# Substitutions in a nanobody against TfoX

The starting design is a 120-residue nanobody (VHH) modelled against a mostly helical surface of the competence protein TfoX from Hyphomicrobiales.

Target sequence: MTDTIEDLPNLGPYIAKRLAEIGVRSADGLRAMGAVEAYARLKFQFGRGVTLNALWAMDAALSGIDWRHLTDERKHKLKMLLAARSSSS

Starting design: EVQLAESGGGLVEPGGSLRLSCAASGRTSSIRFLGWGRQAPGKQRELVATITRNGGTYYVDSVKGRFTISRDNAKNTVYLQMNSLKPEDTAVYYCNADYISSSLRRVDSWGQGTQVTVSS

Predicted structure:
């Protein structure tokens, strides 16, 4: 069985349900999409219910670390990567 | 995994230009973002420019209009064209990649660095 979203650290049933609604149903699916793209799609679909905490949680999960150990440097970089993604349209 | 090799640093007068190159090798198809950071003496490293797989770019305000990031996907190479250089741009410049490793982990990888010195 392919690992589920809930098998990743930091990611519980709430975010797993929302990821499933944008077509991301497995850990492999989230790895393929990446945290920045997944966050952008979640934010687009669900609006104010999706905060930067979701971005922190997903990036940390994919890195194999606790989200509370994500550095300020990494968080700043994630915001810059999100801005770069938006400018490519 | 992904290996990064920077080149193009050097000594230049204020107002001058340099072009940095970074060749990426290894698992290059898994790279989502390439970028350049810099670390001046006594300061923390800062990411100054990034480019997505689709060509979207971001620059910090201090370099906008002077620096241009670009990539050649066929060569797996990212460039930083630095124009109108100022003494404040003096730093070691590092290539940066954000990618998925063979162990399926998101990795934030940095090169060895190339020195840029802007001085009269």
């Amino acid at each position: 069985m392919t690992d589920t979203i809930e098998d990743l650290p930091n990611l519980g049933p709430y975010i797993a349900k929302r990821l499933a609604e944008i077509g991301v149903r497995s850990a492999d699916g989230l790895r393929a999409m990446g945290a920045v793209e997944a966050y952008a799609r979640l934010k687009f679909q669900f609006g104010r219910g999706v905060t930067l905490n979701a971005l922190w949680a997903m990036d940390a999960a994919l890195s194999g670390i606790d989200w509370r150990h994500l550095t300020d440097e990494r968080k700043h970089k994630l915001k810059m990567l999100l801005a770069a993604r938006s400018s490519s349209s | 995994e992904v290996q990064l090799a920077e080149s193009g640093g050097g000594l230049v007068e204020p107002g001058g230009s340099l072009r940095l190159s970074c060749a990426a090798s290894g698992r290059t198809s898994s790279i989502r973002f390439l970028g350049w950071g810099r670390q001046a003496p006594g300061k923390q490293r800062e990411l100054v420019a990034t480019i997505t797989r689709n060509g979207g770019t971001y620059y910090v305000d201090s370099v906008k209009g002077r620096f241009t990031i670009s990539r050649d996907n066929a060569k797996n190479t990212v460039y930083l064209q630095m124009n109108s250089l100022k003494p404040e741009d003096t730093a070691v410049y590092y290539c940066n990649a954000d990618y998925i490793s063979s162990s399926l982990r998101r990795v934030d990888s940095w090169g060895q660095g190339t020195q840029v010195t802007v001085s009269s």

Numbering runs sequentially along each chain, without an antibody scheme. In the binder's CDR3, D98 and D108 form salt bridges with target R74, while D108 and N96 engage target K77. Binder R106 lies against target D59, L62 and S63. CDR1 reaches target R31 and L81, and CDR2 and the framework cover the target helix around M80 and A84.

All structures and outcomes here are computed, so each verdict reflects a predicted interface rather than an experiment. Each round is compared with the reference, the best design so far, which is initially the starting design.

## Round 1

Q: What happens with T50→F in CDR2 and D108→G in CDR3?

A: The pair is predicted to be harmful. T50 rests against target L81, and D108 pairs with target R74 and K77. The variant has no reliable pose. Lost charge or added bulk could be responsible, and this round cannot separate them.

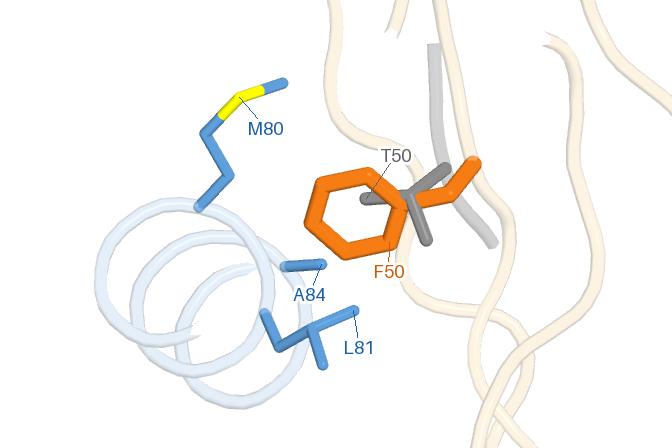
T50→F overlaid on the earlier pose, with the old side chain gray, the new one orange, and target M80, L81 and A84 blue. Each close-up shows one of several predicted models, with close polar atoms joined by dashes; the discussion ignores those that don't recur across predictions.

## Round 2

Q: How does T57→P in CDR2 fare?

A: It comes out behind in the prediction, with uncertain placement. The backbone of T57 hydrogen-bonds to target S87. Proline restricts the backbone and lacks an amide hydrogen, which may disturb that bond.

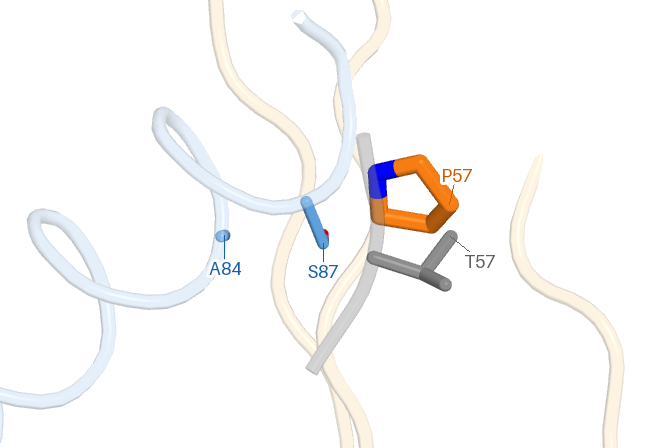
T57→P beside target A84 and S87.

## Round 3

Q: What does D108→T in CDR3 do alone?

A: It is expected to hurt. Neutral threonine cannot reproduce aspartate's salt bridges to target R74 and K77. No dependable pose emerges, but this isolated substitution suggests that the negative charge matters.

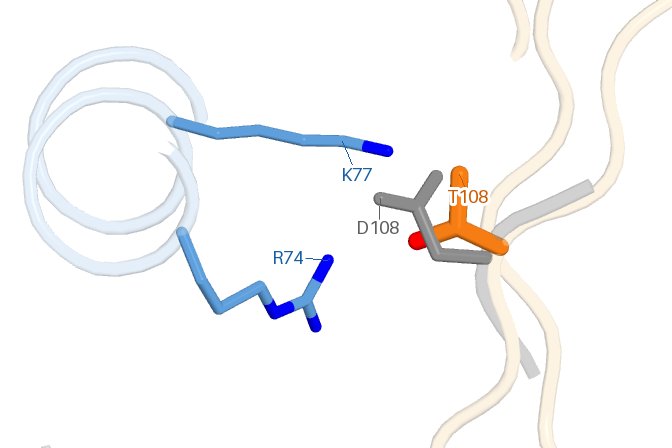
D108→T overlaid on the earlier pose, near target R74 and K77.

## Round 4

Q: What about R32→N in CDR1 with D108→V in CDR3?

A: Together they are predicted to be damaging. Binder R32 hydrogen-bonds to the backbone of target R31 and A32, which shorter asparagine may not reach. Valine removes a charge facing target R74 and K77. Either could contribute, though the new contacts are uncertain.

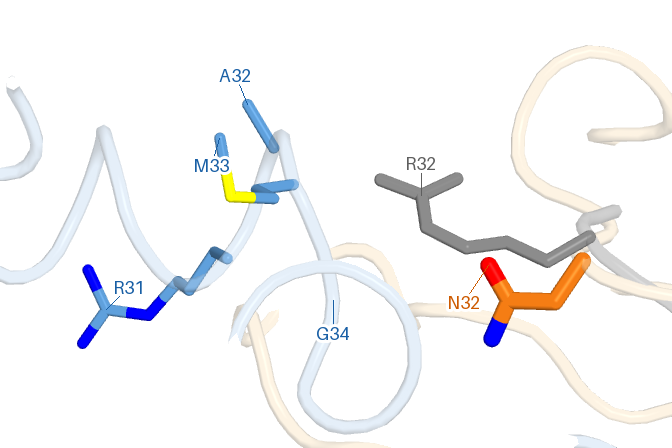
R32→N overlaid on the earlier pose, near target R31, A32, M33 and G34.

## Round 5

Q: How do D98→L and R106→H, both in CDR3, compare with the reference?

A: They fall behind it in the prediction. D98 forms a salt bridge with target R74, as R106 does with target D59. Leucine is uncharged and histidine mostly so, making both pairings unlikely to survive. The pose is unresolved, and neither substitution can be singled out.

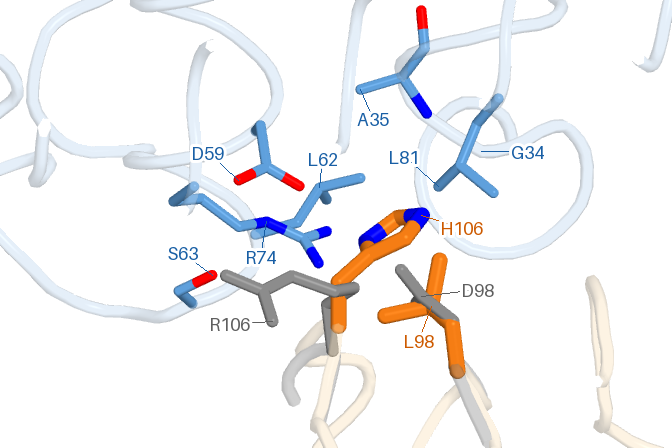
D98→L and R106→H overlaid on the earlier pose, near target D59, L62, S63 and R74.

## Round 6

Q: What follows from D98→E in CDR3?

A: It is predicted to be helpful. Aspartate pairs only with target R74, whereas glutamate, one methylene longer, also reaches target K77. That reach appears to outweigh its approach to the like-charged target D59. Binder R105 also gains contact with target G64. E98 is carried into the new reference.

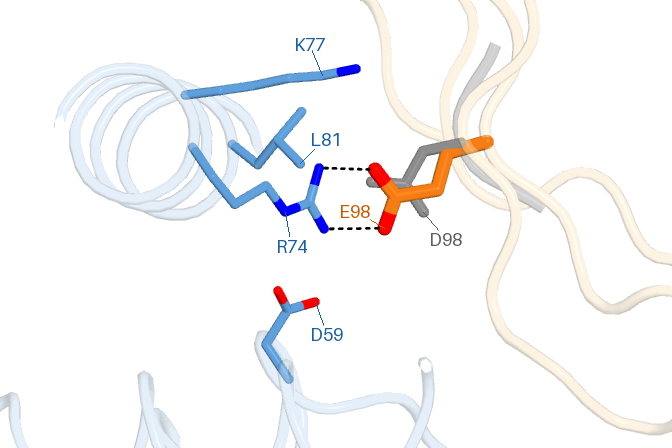
D98→E among target D59, R74, K77 and L81.

## Round 7

Q: What is the effect of G56→L in CDR2 with D108→W in CDR3?

A: The combination is predicted to be very harmful. G56 has no consistent target contact, while D108 pairs with target R74 and K77. Tryptophan replaces that charge with a bulky ring, and losing glycine could strain CDR2. Both explanations are tentative without a reliable pose.

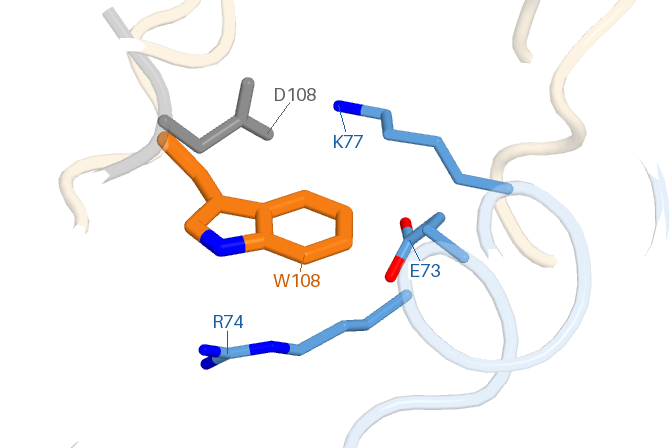
D108→W near target E73, R74 and K77.

## Round 8

Q: How does the design respond to I100→Y and R106→Q in CDR3?

A: It comes out far ahead in the prediction. I100 only grazes target R31, whereas tyrosine lies against it and hydrogen-bonds to its backbone. Glutamine trades arginine's salt bridge with target D59 for hydrogen bonds, keeps the bonds to target L62 and S63, and removes a positive charge beside target R74.

Elsewhere, binder R45 meets target E73, while binder R32 loses its bond to target R31 and binder R105 its packing against target G64. Closer packing at 100 and less repulsion at 106 may both contribute. Both substitutions enter the reference.

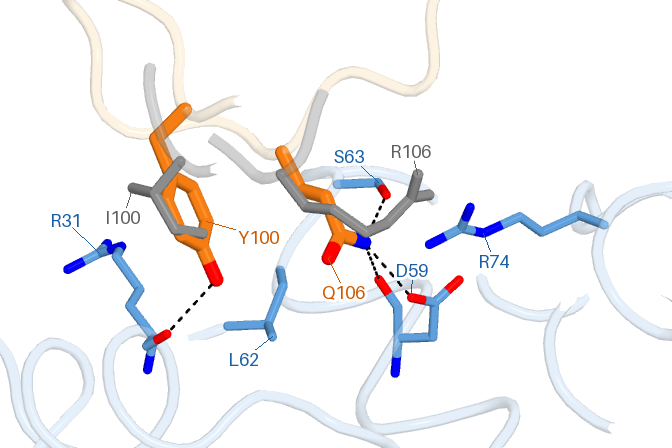
I100→Y and R106→Q with target R31, D59, L62, S63 and R74.

## Round 9

Q: What do Y100→D and L104→V in CDR3 bring?

A: They are expected to hurt badly. Y100 and L104 both lie against target R31 and hydrogen-bond with it. The variant cannot be placed reliably, but its smaller side chains may lose that packing, even though aspartate could in principle attract arginine.

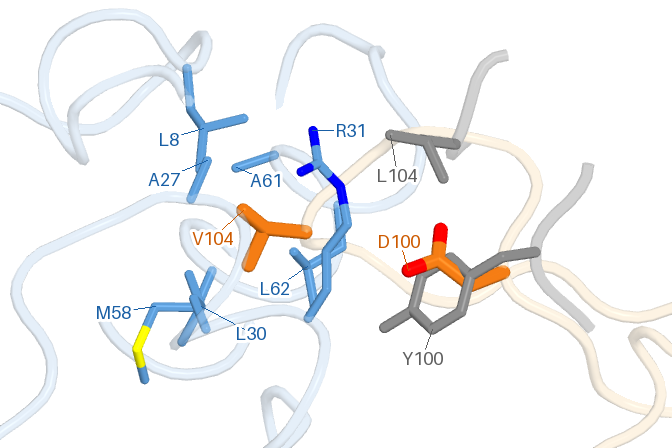
Y100→D and L104→V overlaid on the earlier pose, near target L30, R31 and L62.

## Round 10

Q: What happens with R105→F in CDR3?

A: It is predicted to be tolerated, with no clear gain. Arginine's hydrogen bond to the backbone of target G64 gives way to ring packing against target S63 and G64, apparently an even trade. The reference keeps R105.

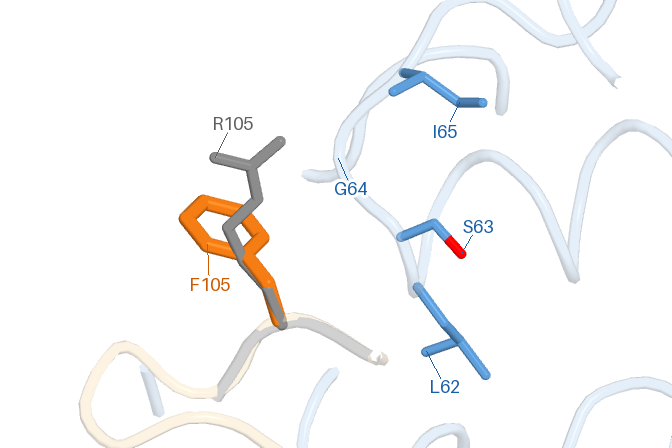
R105→F beside target L62, S63, G64 and I65.

## Round 11

Q: How does Q106→L in CDR3 fare?

A: Leucine is predicted to be advantageous. It gives up glutamine's hydrogen bonds to target D59 and S63 but retains the packing and backbone bond with target L62. Neighbouring binder R105 now settles against target S63 and G64. Perhaps the polar bonds did little to repay the cost of shedding water. L106 joins the reference.

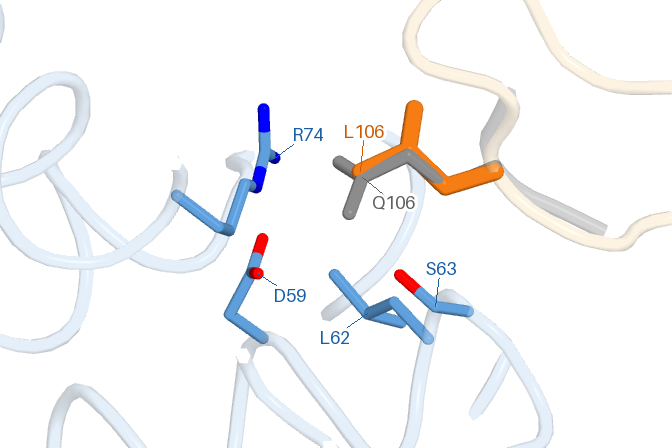
Q106→L with target D59, L62, S63 and R74.

## Round 12

Q: What about Y100→W with D108→E, both in CDR3?

A: This variant lands far behind in the prediction. Tryptophan touches target R31 and L62 but lacks tyrosine's hydrogen bond to the R31 backbone. Glutamate preserves the salt bridges to target R74 and K77. The missing bond is a plausible cause, although a poorer fit of the longer acid cannot be excluded.

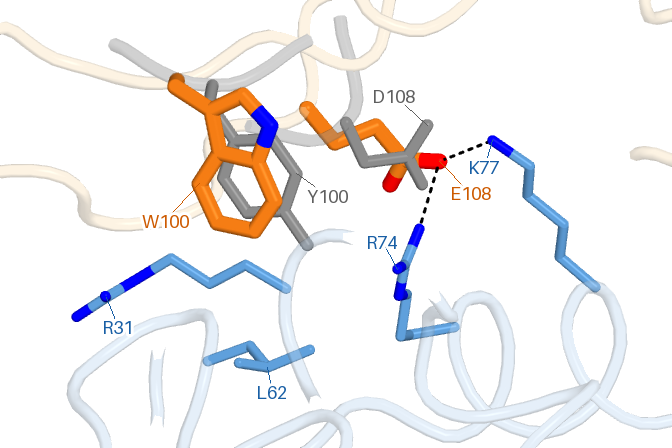
Y100→W and D108→E with target R31, L62, R74 and K77.

## Round 13

Q: What does N96→Q in CDR3 do?

A: It is predicted to be highly damaging. Asparagine hydrogen-bonds to target K77, which glutamine hardly contacts. Binder D108 gains packing against that lysine, and binder E46 loses contact with target M80. Since the amide group is unchanged, the extra length probably misplaces it.

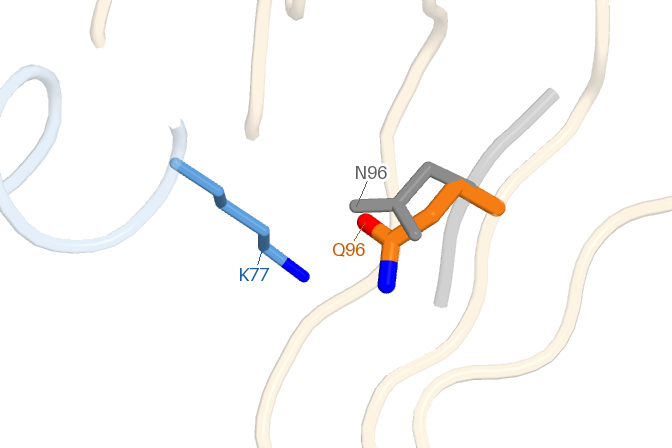
N96→Q beside target K77.

## Round 14

Q: How do E98→L and D108→Y in CDR3 affect the design?

A: They are expected to hurt greatly. Both acids pair with target R74 and K77, and neither replacement is charged. No trustworthy pose results, plausibly because this basic patch loses its partners on the binder.

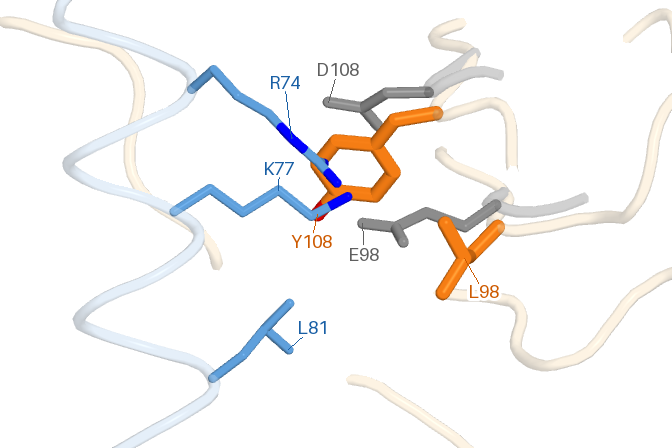
E98→L and D108→Y overlaid on the earlier pose, near target R74, K77 and L81.

## Round 15

Q: What follows from L106→M in CDR3?

A: Methionine is predicted to be harmful. It keeps leucine's contacts with target L62 and adds target S63, so local contacts do not explain the result. Framework residues Q44, E46 and L47 lose packing against target H76, M80 and L81 respectively, suggesting a shift in how the binder sits.

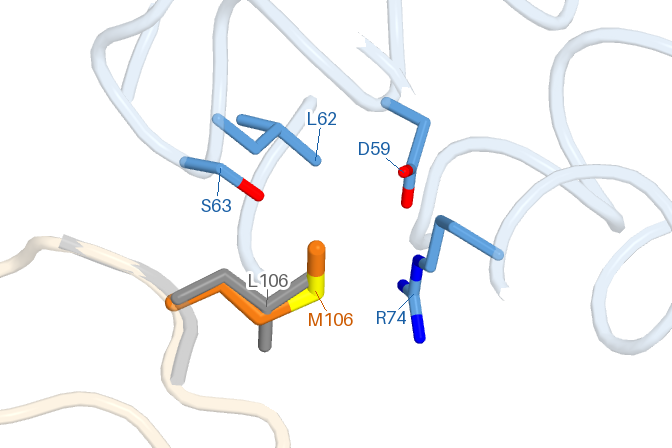
L106→M with target D59, L62, S63 and R74.

## Round 16

Q: What is the effect of R32→Y in CDR1 with E98→M in CDR3?

A: The pair comes out well behind in the prediction, without a dependable pose. Binder R32 only skims target residues 31 to 34, whereas E98 forms salt bridges with target R74 and K77. Losing the acid is a likely cost, though tyrosine's share is unknown.

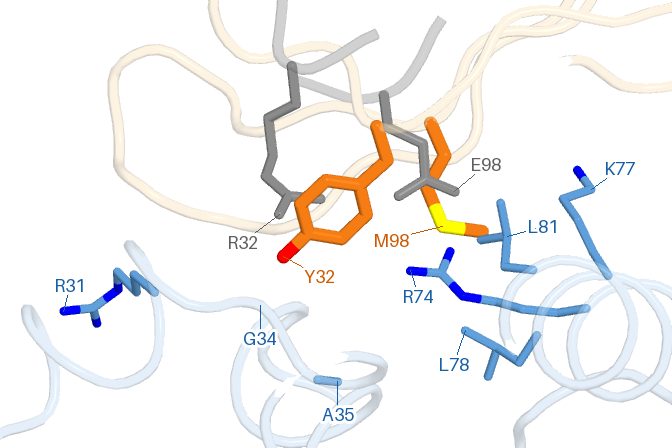
R32→Y and E98→M near target R31, G34, R74 and K77.

## Round 17

Q: What does E98→Y in CDR3 do alone?

A: It is predicted to be severely damaging. Tyrosine puts a large neutral ring where glutamate pairs with target R74 and K77. Its own contacts are uncertain, but the result fits a need for negative charge here, as do the earlier variants carrying leucine or methionine.

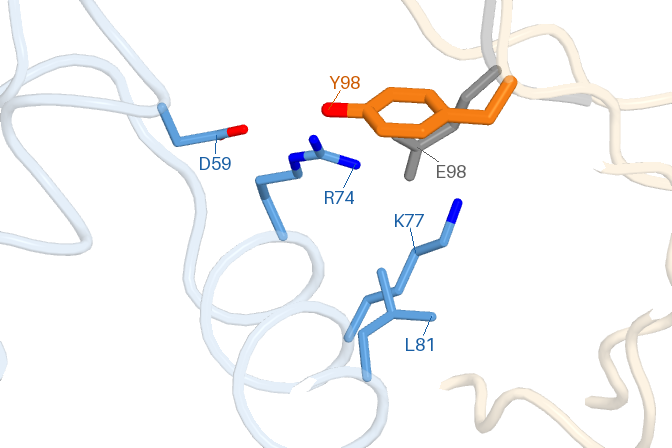
E98→Y overlaid on the earlier pose, near target D59, R74, K77 and L81.

## Round 18

Q: How does R105→H in CDR3 fare?

A: It is predicted to be harmless, about level with the reference. Histidine rests against target S63 and G64 as arginine does. Together with the phenylalanine result, this suggests that the contact needs no positive charge. R105 stays.

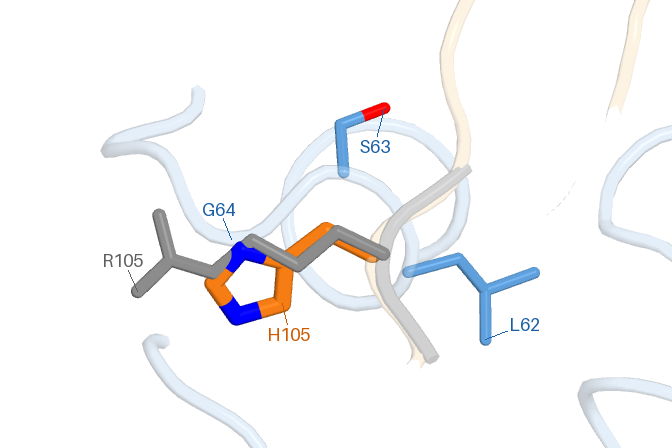
R105→H beside target L62, S63 and G64.

## What the target wants from a binder

The best design is the reference from round 11. It carries D98→E, I100→Y and R106→L, and comes out far ahead of the start in the prediction, with a confidently modelled interface.

Final design: EVQLAESGGGLVEPGGSLRLSCAASGRTSSIRFLGWGRQAPGKQRELVATITRNGGTYYVDSVKGRFTISRDNAKNTVYLQMNSLKPEDTAVYYCNAEYYSSSLRLVDSWGQGTQVTVSS

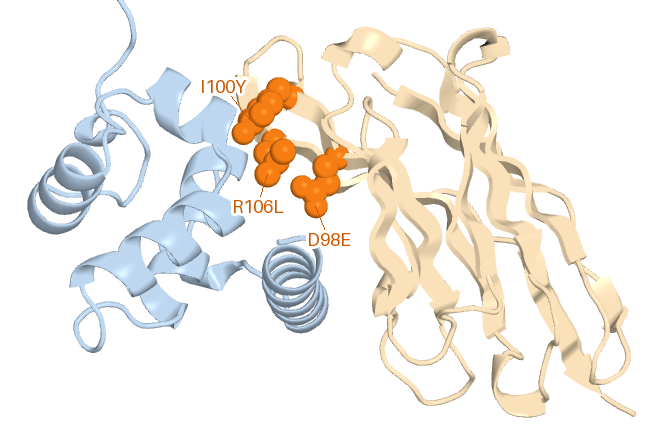
The whole final complex, with the target pale blue, the binder pale orange and side chains that differ from the start as orange spheres.

The predictions favor acids facing target R74 and K77, with glutamate at binder position 98 and aspartate at 108, supported by the short amide of N96. At target R31, they favor binder Y100 and L104, which combine packing with hydrogen bonding, although neither was varied alone. Beside target L62, leucine at binder position 106 is preferred to glutamine or methionine. Position 105 accepts arginine, phenylalanine or histidine. Binder F33, L47, Y58 and V60, never varied, supply hydrophobic cover for the target helix from K77 to A84.

The predictions argue against neutral residues at binder positions 98 and 108, proline at 57, and shrinking 100 and 104 together. They also favor matching length as well as chemistry: one extra methylene is expected to help at 98 and to hurt greatly at 96.